Interviewer: A phenylalanine sits beside a glycine-rich strand at this site on a DUF469 domain-containing protein from Gammaproteobacteria.

The target sequence is: MKLDKVHNKSKRLRKKLYLGEFAVFGFEVTCKFKHVNDVEFDAFIDDIIDVIESRNLIGGGGGSLNDYSLFICGDGRYSSASESDRAYIKDWLEINACTNSIIIGDLVDAYYGV

The starting minibinder is: EYRQEYEYPLENGKYTIEFLSRRSPKEHLDPIELRVLIAAVEINGSNQLTPEEREELLAILERELAEAEQ

The two are predicted to dock like this:
Amino acid sequence: MKLDKVHNKSKRLRKKLYLGEFAVFGFEVTCKFKHVNDVEFDAFIDDIIDVIESRNLIGGGGGSLNDYSLFICGDGRYSSASESDRAYIKDWLEINACTNSIIIGDLVDAYYGV
Amino acid sequence: EYRQEYEYPLENGKYTIEFLSRRSPKEHLDPIELRVLIAAVEINGSNQLTPEEREELLAILERELAEAEQ
């Protein structure tokens, strides 16, 4: 009886539902900017797009200069962001941004953990 | 500059969400792109949307995700 629940049907279902080994992980970024104008903000956005794409990631979100938030995930159906990706983005933001504060979330399941 | 903006009409206005990509814009977002936007809406605190607006936007996006996965 219990063995019926873990047959090949369970693997197909896990893939369809993004469970287990097919889970997709991403992380949150939230930035506040202290003294940026629209030109400086646009330059920051251009730069972070390049960083995200350089690591084969995708990001989405938005907001204001007070609360600019992104969710960043792997660029592919079953592609996750990694801890290395998270550290790279965190380090880049800490060195390269004119941000007042940065919040970097833990890796979470993009389908079930947000 | 390929900052892709997606506007969603809500009952009392509209909400614009951004997908950050230098790729060509798509007419239809794929499932992971939609999930990224859903996650972004969920983390985008009360400062950006009222609870009612958030629920309305999430319902729209989840409906599009279900359609994209069929």

How do we judge its variants?

Designer: Each is compared with the template, the best design so far. All structures and binding effects here are computed, not measured.

Interviewer: What does I17H do in the binder's second strand?

Designer: It is strongly disfavored by the calculation. Ile17 rests against target Gly61, but the histidine variant cannot be placed reliably, so the cause is uncertain.

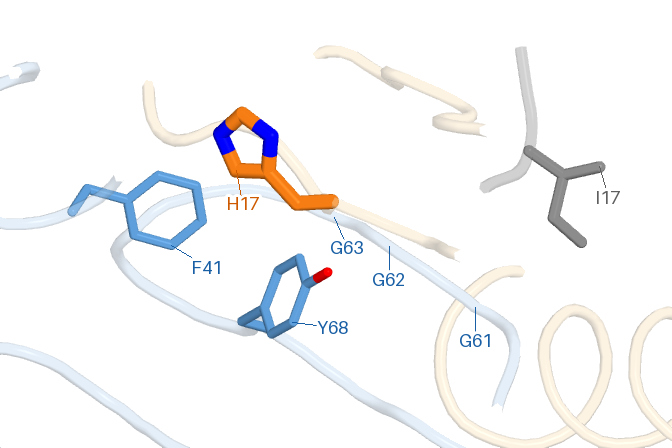
I17H overlaid on the template's pose, with the old side chain gray, the new one orange, and target residues including Gly61 and Tyr68 blue. Here and below, any dashes link polar atoms that lie close in one sampled model; a bond that most other predictions lack is treated as absent in the text.

Interviewer: And R22E, in the following loop?

Designer: A weaker binder is expected. Arg22 forms a salt bridge with target Asp50 and hydrogen-bonds to the backbone of Asp46. This acidic patch may repel glutamate, although the variant has no dependable pose to show it.

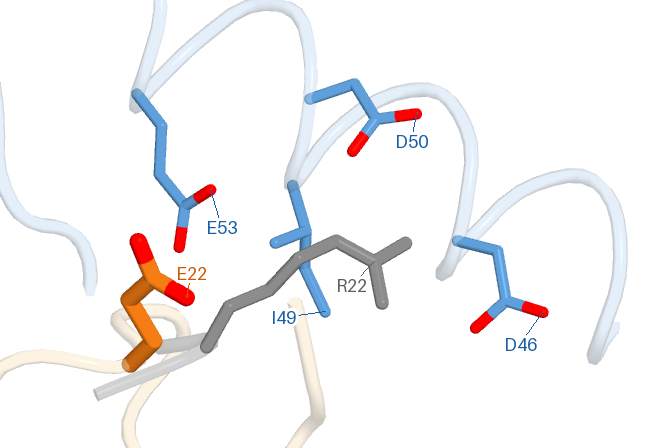
R22E beside target Asp46, Ile49, Asp50 and Glu53.

Interviewer: What about I43L, in the first helix?

Designer: The prediction is essentially unchanged. Leucine keeps isoleucine's contacts with target Glu28 and Phe71 and adds Val114, without evident benefit. Ile43 stays.

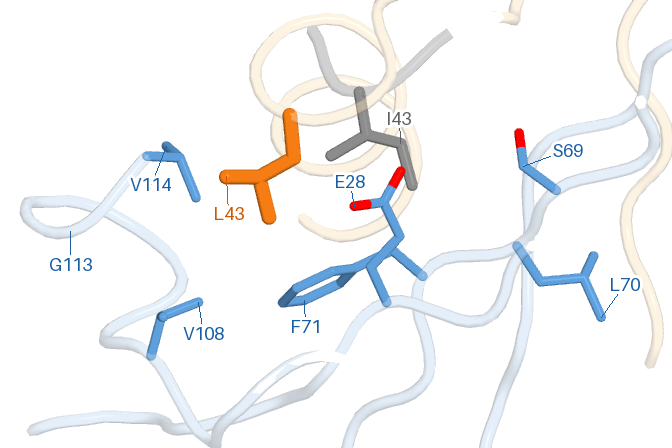
I43L near target Glu28, Phe71 and Val114.

Interviewer: And the smaller side chain of I43V?

Designer: The calculation has no clear preference. Valine reaches the same target residues as leucine, suggesting some freedom in hydrophobic shape here.

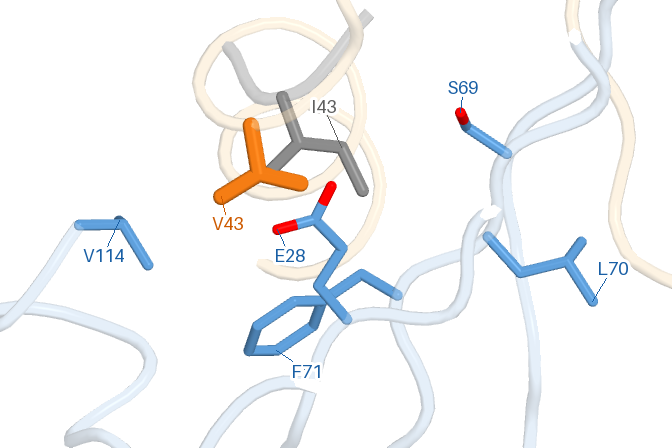
I43V near target Glu28, Phe71 and Val114.

Interviewer: How does E42R fare next door?

Designer: It is favored by the calculation and becomes the template. Arginine keeps glutamate's contact with target Val114 and adds a hydrogen bond to the backbone of Tyr111. Its long side chain can donate to a carbonyl, which may explain the gain.

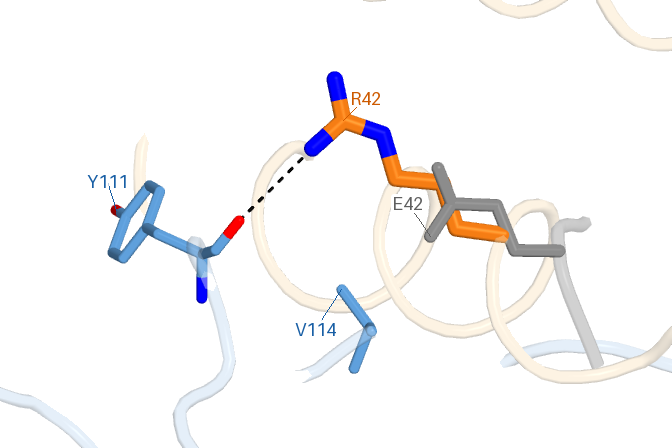
E42R with target Tyr111 and Val114.

Interviewer: What happens with F19V, in the second strand?

Designer: This variant is expected to be a stronger binder, so the change is carried forward. Both side chains touch target Ile58, but binder Leu20 now also meets target Ile52, Gly59 and Gly60. Valine is smaller and suits strands, perhaps letting its neighbor settle closer.

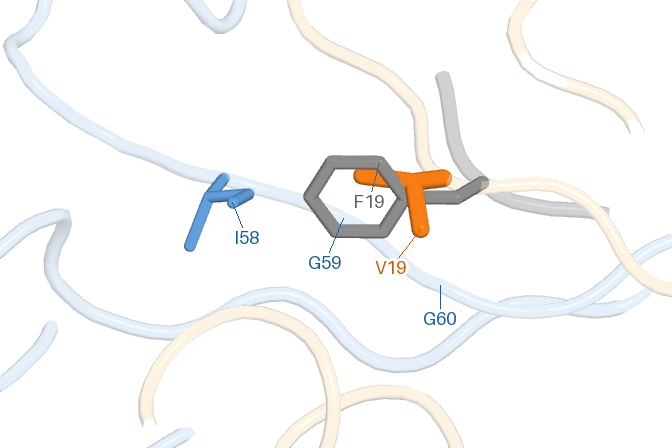
F19V beside target Ile58, Gly59 and Gly60.

Interviewer: And I17Q, along that strand?

Designer: The calculation disfavors it. Glutamine only grazes target Gly61, and binder Leu20 loses target Gly60. Isoleucine may support the strand better than a flexible polar residue.

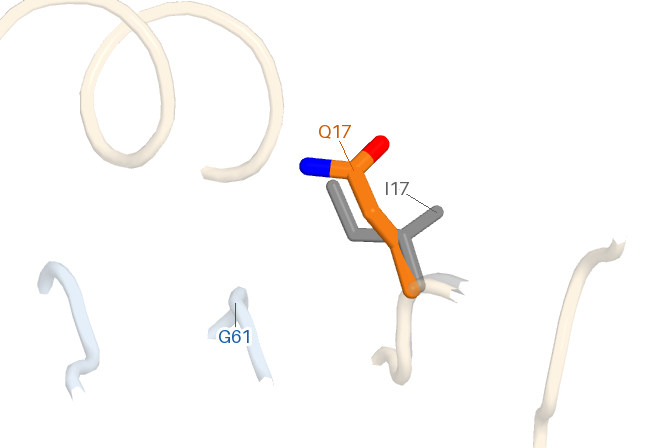
I17Q beside target Gly61.

Interviewer: What does S21T do just past the strand?

Designer: Predicted binding stays about level. Threonine retains the contact with target Ile58 and adds a hydrogen bond to Glu53, possibly just replacing one made with water. The template keeps serine.

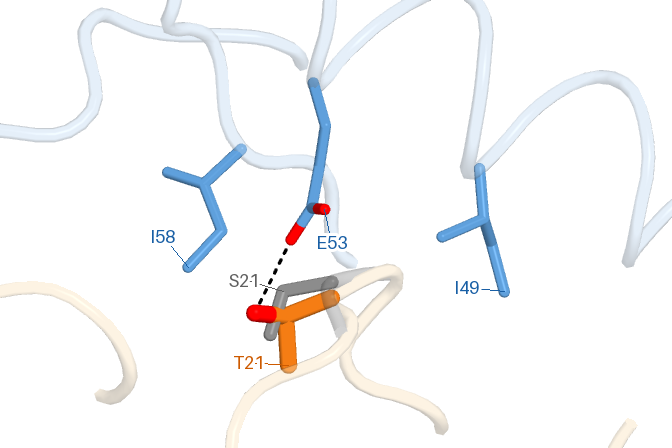
S21T with target Ile49, Glu53 and Ile58.

Interviewer: Back in the strand, what about L20Q?

Designer: It is expected to be a weaker binder. The backbone hydrogen bond to target Gly59 survives, and glutamine bonds to Tyr68, but leucine's contacts with target Ile52 and Gly60 disappear. An amide probably suits this greasy patch poorly.

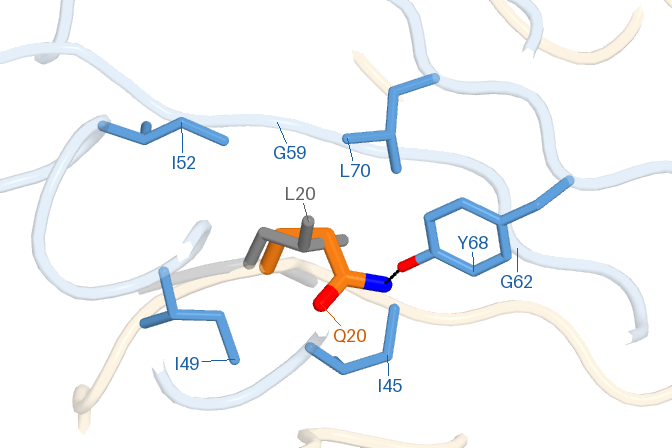
L20Q among target Ile49, Ile52, Gly59 and Tyr68.

Interviewer: And I43N, in the helix?

Designer: That is disfavored by the calculation. Asparagine still touches target Phe71 but gives up Glu28 and Val114. Since leucine and valine are tolerated, polarity is the likely problem.

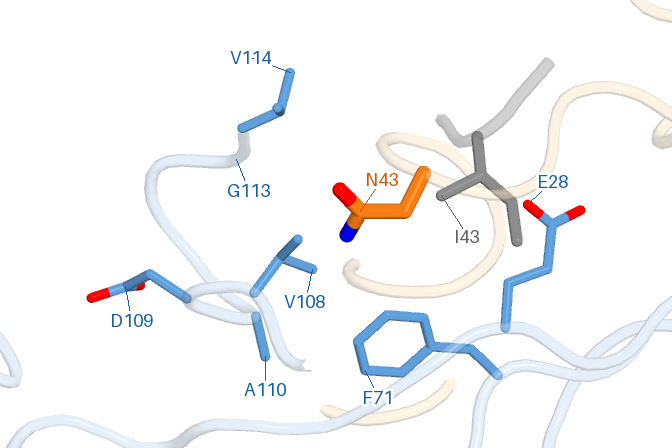
I43N near target Glu28, Phe71 and Val114.

Interviewer: What about E33L, earlier in that helix?

Designer: A much weaker binder is expected. Leucine lies against target Ile58, which glutamate only brushes. Meanwhile, binder Leu20 loses target Ile52 and Gly60, and binder Arg22 loses its hydrogen bond to the target's Asp46 backbone. The new contact may shift the binder at their expense.

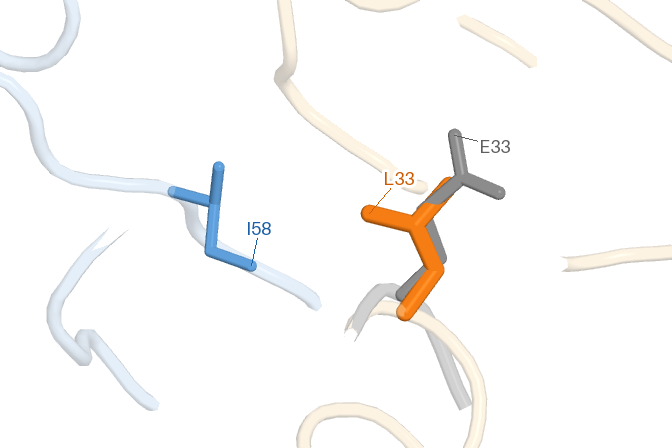
E33L beside target Ile58.

Interviewer: How does Q48Y do, in the loop after the helix?

Designer: The calculation favors it, and it joins the template. Glutamine touches target Gly63, whereas tyrosine also covers Gly62 and Ser69. A flat ring plausibly fits the backbone that glycines leave exposed. Binder Tyr15 gains a hydrogen bond to the target's Gly63 backbone, though binder Ile17 loses its contact with target Gly61.

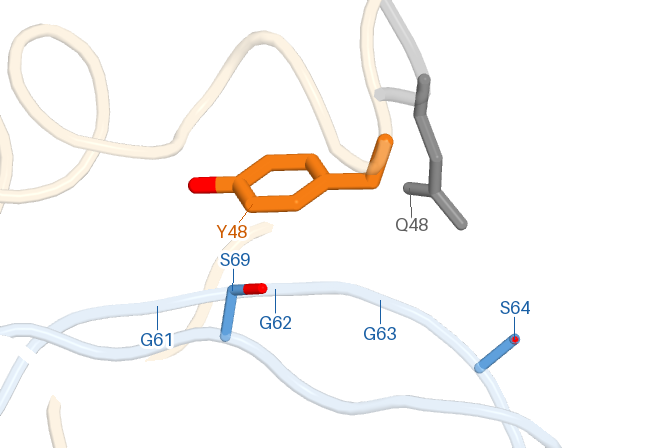
Q48Y with target Gly62, Gly63 and Ser69.

Interviewer: And R22K, in the loop after the strand?

Designer: It is heavily disfavored by the calculation. Lysine keeps the salt bridge to target Asp50 but loses Ile49, along with both the salt bridge and the hydrogen bond to Asp46. Positive charge alone seems insufficient, as arginine's broad tip can engage several partners at once.

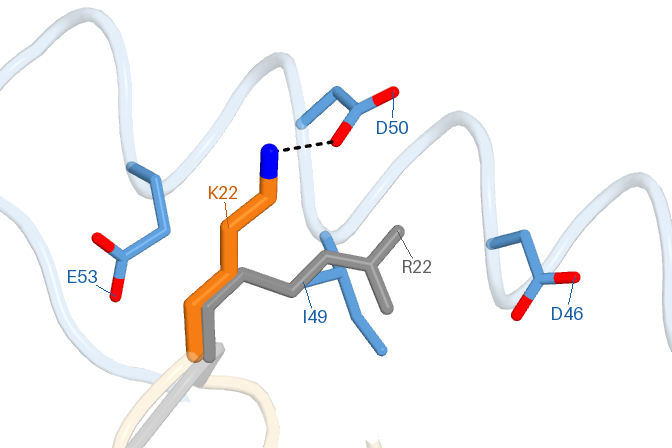
R22K beside target Asp46, Ile49, Asp50 and Glu53.

Interviewer: What does A40L do in the helix?

Designer: It makes little predicted difference, so alanine remains. Leucine extends beyond target Gly60 to Gly61, Ser69 and Leu70, while binder Tyr15 and Asn44 lose hydrogen bonds to the target. Gains and losses may cancel.

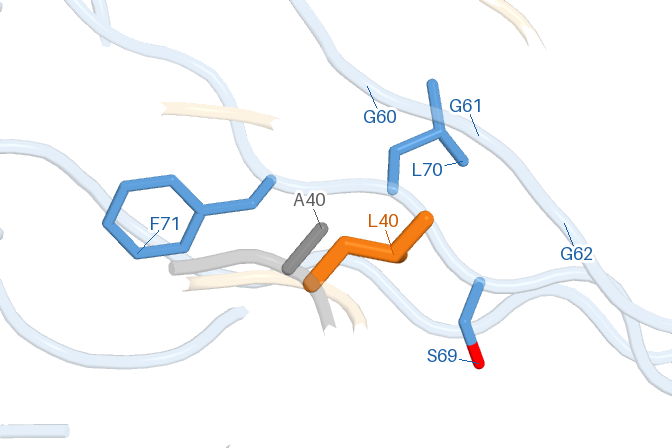
A40L among target Gly60, Gly61, Ser69 and Leu70.

Interviewer: And E18N, in the second strand?

Designer: Binding is expected to be weaker. Like glutamate, asparagine pairs its backbone with target Gly61 and hydrogen-bonds to Tyr68, so local contacts don't explain it. Farther away, binder Arg22 loses its bonds to target Asp46, which might contribute.

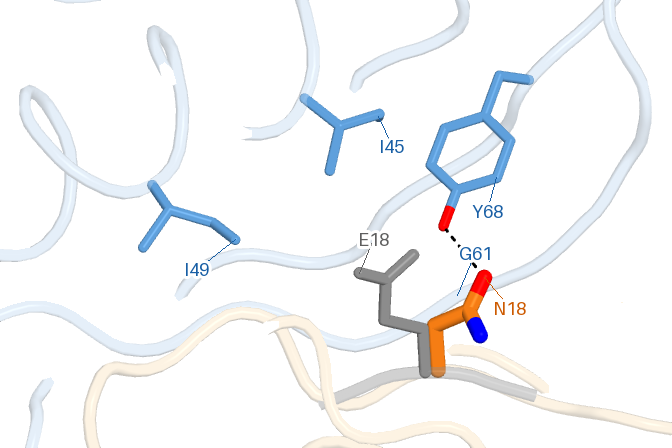
E18N with target Gly61 and Tyr68.

Interviewer: What about V36W, in the middle of the helix?

Designer: The calculation disfavors it sharply. Tryptophan keeps valine's contacts with target Ile58, Gly59 and Gly60 but trades Phe71 for Cys73. Binder Leu20 and Arg22 also lose contacts, suggesting that the bulky ring displaces the surrounding interface.

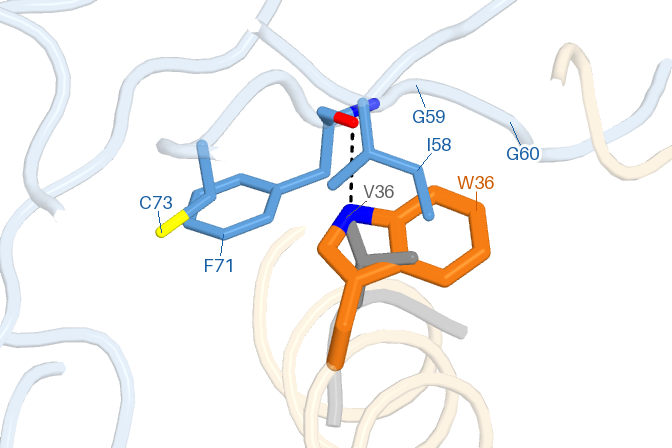
V36W among target Ile58, Gly59, Gly60, Phe71 and Cys73.

Interviewer: And L20N, in the strand?

Designer: This is expected to be a far weaker binder. Asparagine keeps the backbone pairing and adds hydrogen bonds to target Glu53 and Gly59, yet loses Ile52 and Gly60. As with glutamine, polar bonds apparently cannot replace leucine's hydrophobic fit.

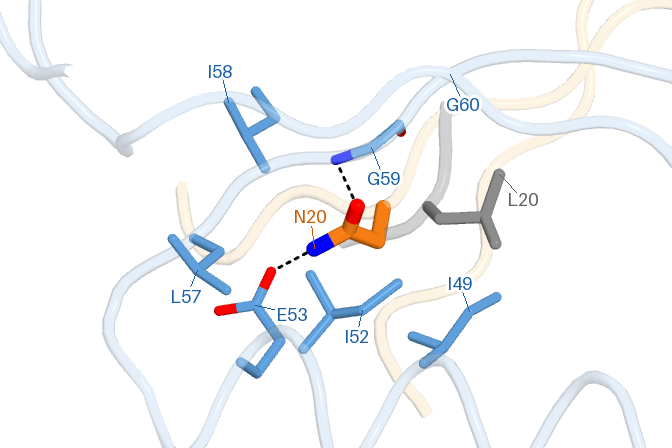
L20N among target Ile49, Ile52, Glu53 and Gly59.

Interviewer: Which design comes out best overall?

Designer: The one carrying F19V/E42R/Q48Y. It is expected to be a much stronger binder than the start, and its interface is modelled with confidence.

Its sequence is: EYRQEYEYPLENGKYTIEVLSRRSPKEHLDPIELRVLIAAVRINGSNYLTPEEREELLAILERELAEAEQ

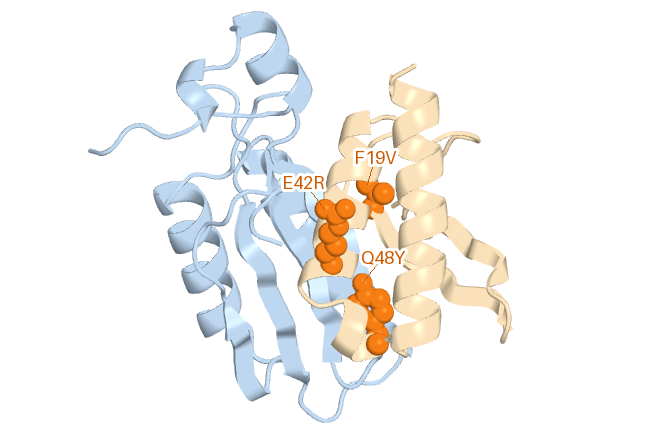
The final complex, with the target pale blue, the binder pale orange and the side chains of F19V/E42R/Q48Y as orange spheres.

Interviewer: So what does this target want from a binder?

Designer: The predictions favor a strand that pairs with target Gly59 and Gly61 through binder Leu20 and Glu18. Along it, they prefer isoleucine at 17, glutamate at 18, valine at 19, and leucine at 20 to meet target Ile49 and Ile52. In the next loop, binder Arg22 spans target Asp46 and Asp50.

On the binder's helix, they favor compact valine at 36 and an aliphatic residue at 43, both against target Phe71, with arginine at 42 reaching the target's Tyr111 backbone. Binder Tyr48 then covers the end of the glycine run.

They disfavor polar replacements at binder positions 17, 20 and 43, asparagine at 18, lysine or glutamate at 22, leucine at 33 and tryptophan at 36. An added contact appears to be a poor trade when it disturbs binder Leu20 or Arg22.